# Designing a minibinder against a DUF4272 protein

The surface this minibinder covers is a stretch of helices and adjoining loops, with both nonpolar and charged side chains. It belongs to a DUF4272 domain-containing protein from a Candidatus Lokiarchaeota archaeon.

Target sequence, possibly a single domain: MKKIPKKNELRFNIRNPQEVARRVKTLIGVFQSATGRKKEEVIKIFKDKGLWSEVSENEKNFLLSPEEDSRFIALQLGWRAEAVYILLWALNYFNFSELPKDETNLDKIKELLKADDFYSKIDSDNVQLRDPEEIRDMFERVYKINWELRDAQINDKELPAGYHPSIIYEWHYALEWVIKENEEWDYIAVDT

Starting binder, 63 residues: MTEEELSNVKFFLRAIELFAELYRERGHPRDLEAIRIYAEVLNEEYGQYIRVDIEEYLKRVQE

The two are predicted to dock like this:
């Protein structure tokens, strides 16, 4: 039986809340572009609001590509809504301690995801992160479940019940970025 | 169908449904575009399992 790899040797260098809030805003704008908003409009908002430098290289490549060429990438970006949800949790916009169920959280944030003024809905200047110990606890639980899901898939085992692998993946990705202050969004390594 | 493929199909079907609900609530044209995009991706990537008649679905959403 294979032991779950420990990340105990990782040092938690938790990002500042303003950076997390700006990441949420950029993710929402990218999500909107992936789901029907004109890319040029989203780019203009990012530039006008001083957010363009916060947009990742992969996200910029998507936004600058022709609409027809980027449609297949939209599948992956659609799951980013789950990353937005857990980042909002880390910013205290939601108050829960449960791991995600086998059900999308899209309905909980769909109004924010489609708001024309999404950037004004997240107050980067007055935001605070959730207690670092709560973030650490959620990360470790998500890390463990993601590892178990991946292990079951690789070894053709029955998946642990009650979890959606893609939602767990997005939560792991986002939370790892939060706790690794110096890692760029595009280079977060979450095993598949 | 793998578990991952099934999860993705469920996600896209739920997203289509949620944007249809949102459109019925507020009538915003962007919600129809979201439905179209999710349905097109679903048909292109998972058409061997399920296909949505996009124009018929959009017609029904607008009725």
């Amino acid at each position: 039986m294979k032991k779950i790899p420990k990340k105990n040797e990782l040092r938690f260098n938790i990002r500042n809340p303003q950076e997390v809030a700006r990441r949420v805003k950029t993710l929402i704008g990218v999500f909107q572009s992936a789901t029907g908003r004109k890319k040029e409009e989203v780019i203009k908002i990012f530039k006008d609001k001083g957010l363009w430098s916060e947009v990742s290289e992969n996200e910029k490549n998507f936004l600058l590509s022709p609409e027809e060429d980027s449609r297949f990438i939209a599948l992956q970006l659609g799951w980013r809504a789950e990353a937005v949800y857990i980042l909002l949790w880390a910013l205290n916009y939601f108050n829960f301690s449960e791991l995600p169920k086998d059900e999308t959280n899209l309905d909980k944030i769909k109004e924010l995801l489609k708001a024309d003024d999404f950037y004004s809905k997240i107050d980067s200047d007055n935001v605070q992160l959730r207690d670092p110990e709560e973030i650490r606890d959620m990360f470790e639980r998500v890390y463990k479940i993601n590892w178990e899901l991946r292990d079951a898939q690789i070894n053709d085992k029955e998946l642990p019940a009650g979890y959606h692998p893609s939602i767990i993946y997005e939560w792991h990705y986002a939370l790892e970025w939060v706790i690794k202050e110096n890692e760029e969004w595009d280079y977060i390594a979450v095993d598949t | 169908m793998t578990e991952e493929e099934l999860s993705n199909v469920k996600f896209f079907l739920r997203a289509i449904e949620l944007f249809a609900e949102l459109y019925r609530e507020r009538g915003h044209p962007r919600d129809l575009e979201a439905i179209r995009i999710y349905a097109e991706v679903l048909n292109e990537e998972y058409g061997q399992y399920i296909r949505v008649d996009i124009e018929e679905y959009l017609k029904r959403v607008q009725e």

All structures and outcomes here come from computer predictions, and none is measured. Mutations are always in the binder.

## Variant 1

The starting design has no reliable pose, so Arg30, in its second helix, has no assignable contacts. Any predicted binding penalty from lysine in place of Arg30?

Yes, a penalty. The pose stays uncertain, leaving no contacts to explain why.

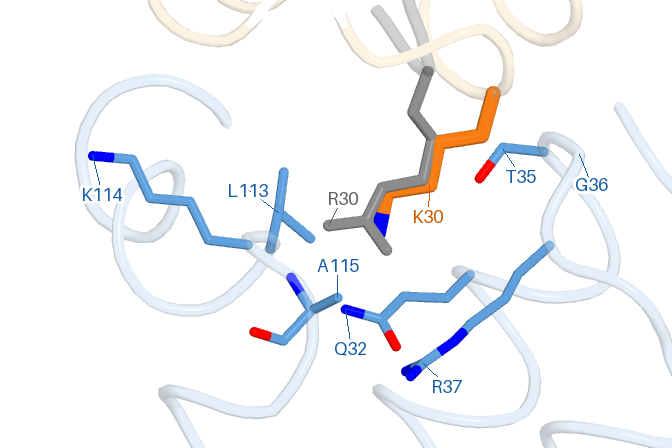
Lysine in place of Arg30 near target Gly36, Arg37 and Lys114, with the old side chain gray, the new one orange and target residues blue. Here and below, any dashes link polar atoms that lie close in one sampled model; a bond that most other predictions lack is treated as absent in the text.

## Variant 2

Phe12, in the starting design's first helix, also lacks assignable contacts. What does leucine in place of Phe12 do to the modelled interaction?

It tightens it greatly. A credible pose emerges, with Leu12 against target Leu75, where a smaller nonpolar side chain may fit more easily. This becomes the best design so far.

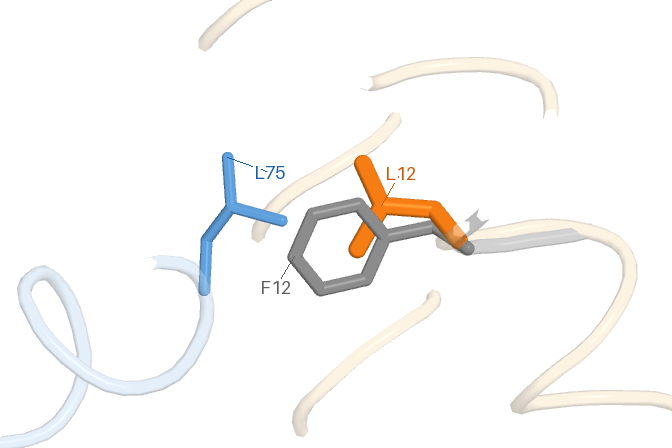
Leucine in place of Phe12, beside target Leu75.

## Variant 3

Neighboring Phe11 rests on target Leu75, Gly78, Trp79 and Leu106. With leucine in place of Phe11, is predicted binding at least as good as in the best design so far?

No, it falls far short. The pose becomes unreliable, suggesting that this design depends on the ring's broad nonpolar contact.

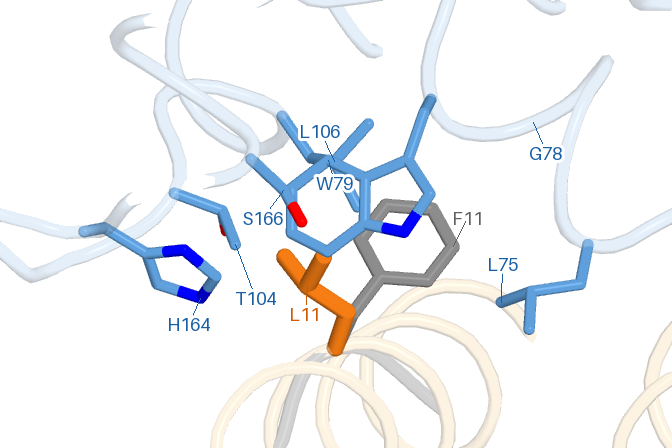
Leucine in place of Phe11, overlaid on the earlier pose near target Leu75, Gly78, Trp79 and Leu106.

## Variant 4

Besides Phe11, the first helix carries Ser7, which grazes target Trp79, His164 and Ser166, and Arg26, which hydrogen-bonds to target Lys114's backbone. What do lysine in place of Ser7, isoleucine in place of Phe11 and lysine in place of Arg26 do to predicted affinity?

They lower it sharply, leaving no dependable pose. Losing the ring may contribute, but the mutations' effects cannot be separated.

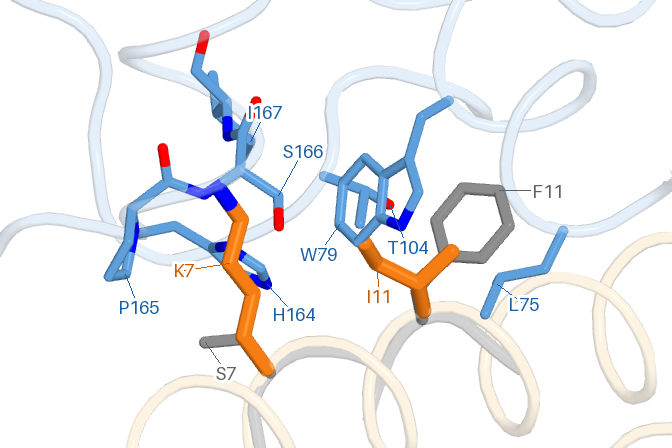
Isoleucine in place of Phe11 and lysine in place of Ser7, overlaid on the earlier pose near target Leu75, Trp79 and His164.

## Variant 5

Ala15, in the first helix, just brushes target Leu106. With tyrosine in place of Ala15, does the modelled binder attach better?

No, probably less well. Tyr15 meets target Phe31, Gly78 and Leu106 and hydrogen-bonds to Gly78's backbone. Despite further gains elsewhere, binder Asn8 loses its hold on target Leu75 and Trp79, so accommodating the ring may unsettle the helix.

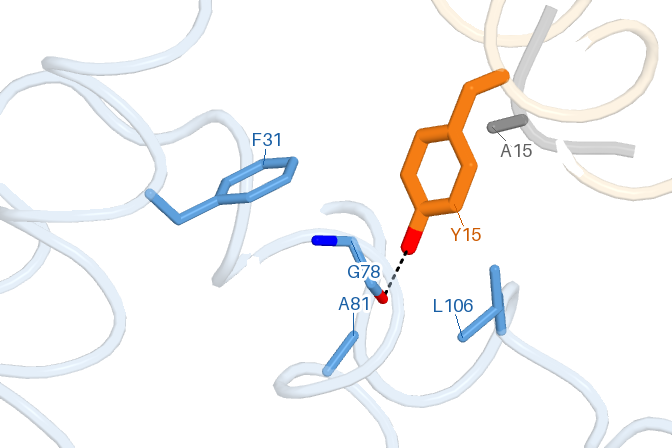
Tyrosine in place of Ala15, among target Phe31, Gly78, Ala81 and Leu106.

## Variant 6

Leu22, late in the first helix, lies against target Lys114. Any predicted binding penalty from phenylalanine in place of Leu22?

None; it's a large bonus. Phe22 spans target Lys110 and Lys114, whose long carbon stems plausibly suit a flat ring. Some packing by binder Leu18 and Phe19 disappears, but binder Glu25 and Glu44 gain salt bridges to target Lys114 and Arg71, respectively. This is now the best design so far.

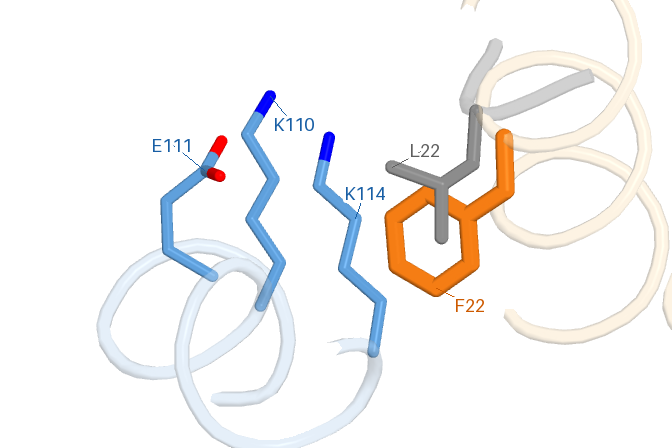
Phenylalanine in place of Leu22, beside target Lys110, Glu111 and Lys114.

## Variant 7

With Phe22 present, Phe11 still covers target Leu75, Gly78, Trp79 and Leu106. What does leucine in place of Phe11 do to the modelled interaction here?

It loosens it greatly, and the pose is again uncertain. Phe22 apparently cannot compensate for reduced packing on this patch.

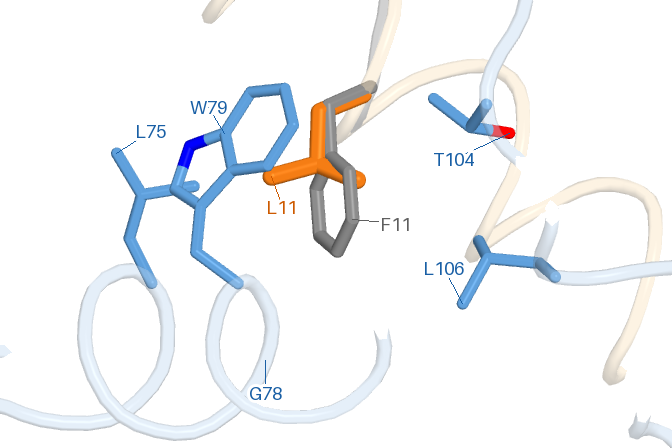
Leucine in place of Phe11, overlaid on the earlier pose near target Gly78, Trp79 and Leu106.

## Variant 8

Glu45, in the second helix, makes no consistent target contact. With lysine in place of Glu45, does predicted binding at least match the best design so far?

No, it falls far short, with no trustworthy pose. Contacts do not explain this, though the charge reversal might disfavor approach to a target face rich in lysine and arginine.

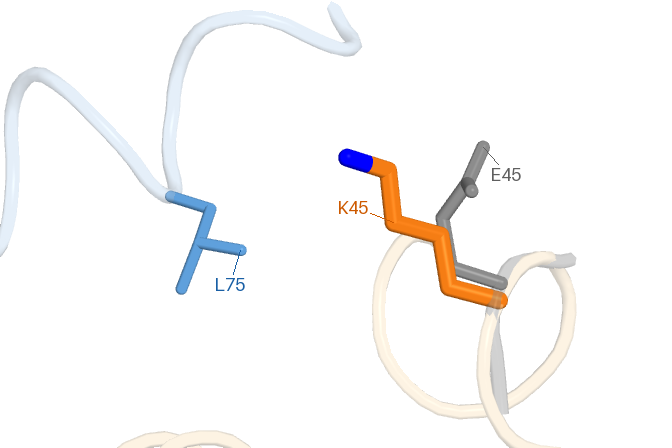
Lysine in place of Glu45, shown with target Leu75.

## Variant 9

Ala15 still only skims target Leu106. With Phe22 present, what does tyrosine in place of Ala15 do to predicted affinity?

It lowers it sharply. Tyr15 makes the same contacts as before, but binder Phe11 loses touch with target Leu106. The two rings, a helical turn apart, may compete for space.

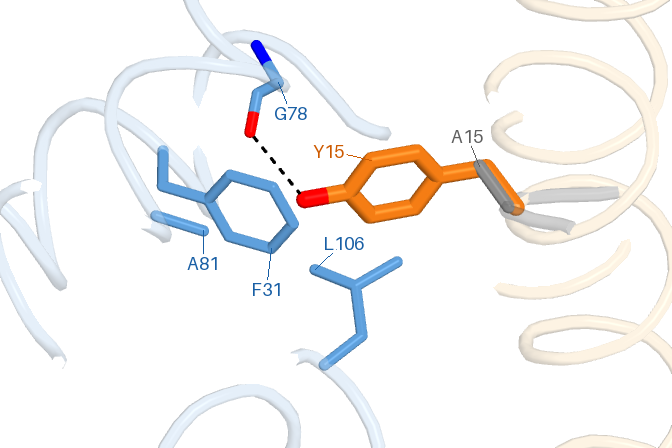
Tyrosine in place of Ala15, beside target Phe31, Gly78 and Leu106.

## Variant 10

His28, in the loop between the binder's helices, lightly touches target Asp116. With isoleucine in place of His28, does the modelled binder attach better?

No, far less well. Ile28 finds no steady partner and the pose shifts, breaking binder Arg14's salt bridge to target Asp107 and binder Tyr38's hydrogen bond to target Ala74's backbone. A branched, nonpolar residue may suit neither this loop nor the nearby aspartate.

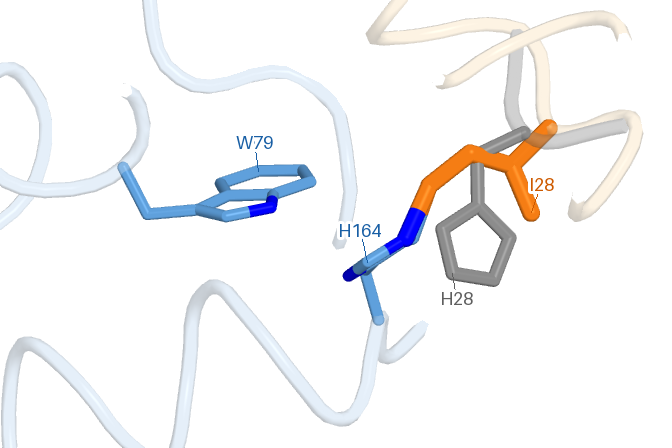
Isoleucine in place of His28, with the old binder overlaid on the new pose and target Trp79 and His164 shown.

## Variant 11

Arg30 lies against target Gly36 and the like-charged Arg37, hydrogen-bonds to target Lys114's backbone and forms a salt bridge with target Asp116. Ala15 and Glu45 touch little. Any predicted binding penalty from methionine in place of Ala15, glutamate in place of Arg30 and lysine in place of Glu45?

Yes, a heavy one. Met15 reaches target Phe31 and Leu106, Lys45 grazes target Phe72, and Glu30 keeps only the Gly36 contact. Losing arginine's bonds may hurt, but Lys45 alone is already very costly.

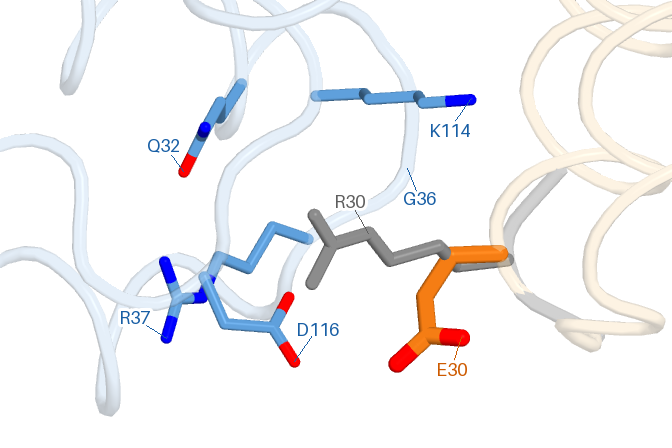
Glutamate in place of Arg30, near target Gly36, Arg37, Lys114 and Asp116.

## Variant 12

Glu33, in the second helix, rests on target Gly36. What does tyrosine in place of Glu33 do to the modelled interaction?

It loosens it greatly. Tyr33 touches target Thr35 as well as Gly36, while binder Ile37 loses its Thr35 contact. The bulky ring may displace its neighbor.

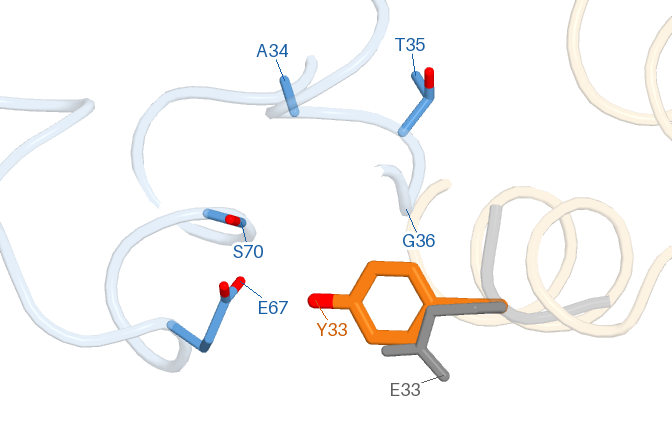
Tyrosine in place of Glu33, beside target Thr35 and Gly36.

## Variant 13

Asn8 touches target Leu75 and hydrogen-bonds to target Trp79, Phe22 covers the two target lysines, and Glu40 forms a salt bridge with target Arg71. With proline in place of Asn8, methionine in place of Phe22 and aspartate in place of Glu40, does predicted binding at least match the best design so far?

No, it falls far short, without a reliable pose. Proline can disrupt a helix, methionine lacks a ring and aspartate has a shorter reach, so any could contribute.

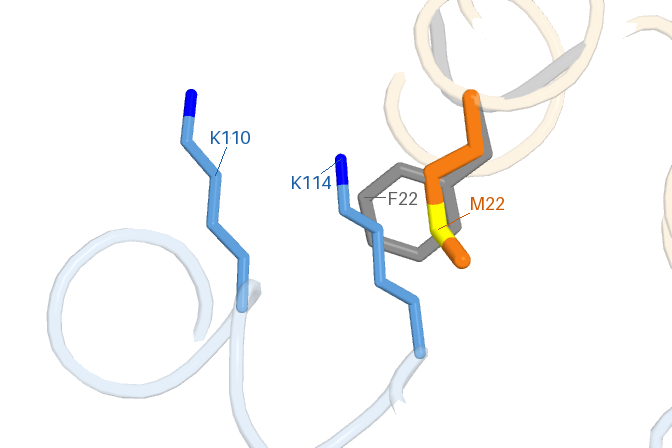
Methionine in place of Phe22, overlaid on the earlier pose beside target Lys110 and Lys114.

## Variant 14

Phe11 covers the patch around target Trp79, while Ala15 and His28 graze target Leu106 and Asp116, respectively. What do leucine in place of Phe11, tyrosine in place of Ala15 and tyrosine in place of His28 do to predicted affinity?

They raise it, making this the best design so far. Leu11 sits on target Gly78 and Trp79. Tyr15 covers target Phe31, Gly78 and Leu106, with its backbone hydrogen bond, and Tyr28 hydrogen-bonds to target Asp116.

Leu11 and Tyr15 each fare badly alone. Together, leucine may make room while tyrosine restores lost packing, although Tyr28's share cannot be separated from theirs.

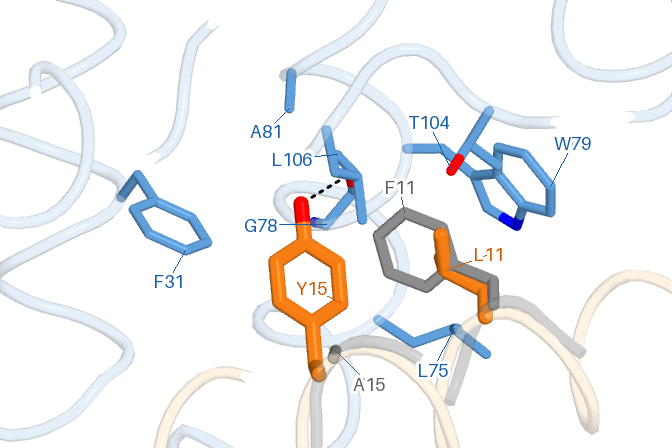
Leucine in place of Phe11 and tyrosine in place of Ala15, among target Phe31, Gly78, Trp79 and Leu106.

## Variant 15

Glu33 still rests on target Gly36. With glutamine in place of Glu33, does the modelled binder attach better?

No, about as before, and Glu33 stays. Gln33 keeps the same contact, suggesting that size matters more than charge here.

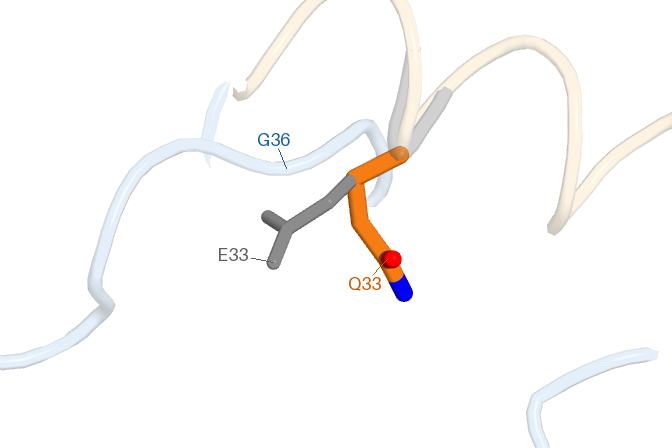
Glutamine in place of Glu33, beside target Gly36.

## Variant 16

Tyr15 engages target Phe31, Gly78 and Leu106, Phe22 covers the two target lysines, and Arg30 bonds to target Lys114 and Asp116. Any predicted binding penalty from alanine in place of Tyr15, leucine in place of Phe22 and isoleucine in place of Arg30?

Yes, a severe one, and no dependable pose remains. Removing two rings and a salt bridge together probably strips away too much, though no single mutation can be blamed.

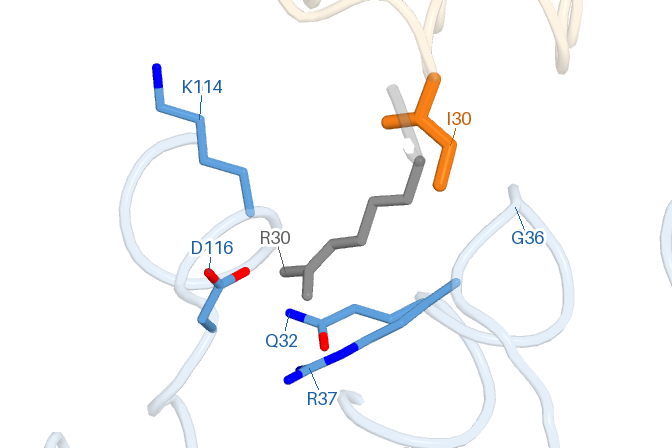
Isoleucine in place of Arg30, near target Gly36, Arg37, Lys114 and Asp116.

## What this target wants

The best design overall is variant 14, carrying Leu11, Leu12, Tyr15, Phe22 and Tyr28. It has a confidently modelled interface and far better predicted binding than the start.

Final binder: MTEEELSNVKLLLRYIELFAEFYRERGYPRDLEAIRIYAEVLNEEYGQYIRVDIEEYLKRVQE

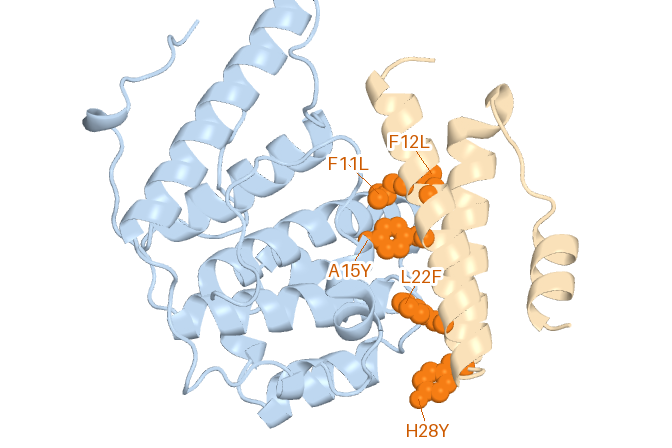
The final complex, with the target pale blue, the binder pale orange and side chains that differ from the start as orange spheres.

The predictions favor leucine at binder position 12, against target Leu75, and phenylalanine at 22, across target Lys110 and Lys114. These have the clearest individual support. Between positions 11 and 15 they favor a single ring, preferably Tyr15 with Leu11, a pairing seen only alongside Tyr28.

Polar contacts surround this core. Binder Tyr28 and Arg30 engage target Asp116, while Asn8 and Tyr38 hydrogen-bond to target Trp79 and Ala74's backbone, respectively. Binder Arg14 pairs with target Asp107, and binder Glu21, Glu25 and Glu44 pair with target Lys110, Lys114 and Arg71 in turn. Position 33 accepts glutamate or glutamine.

The predictions disfavor rings at both 11 and 15 or at neither, isoleucine at 28, tyrosine at 33 and lysine at 45. A mutation that adds contacts can still lower predicted affinity, so check what its neighbors lose.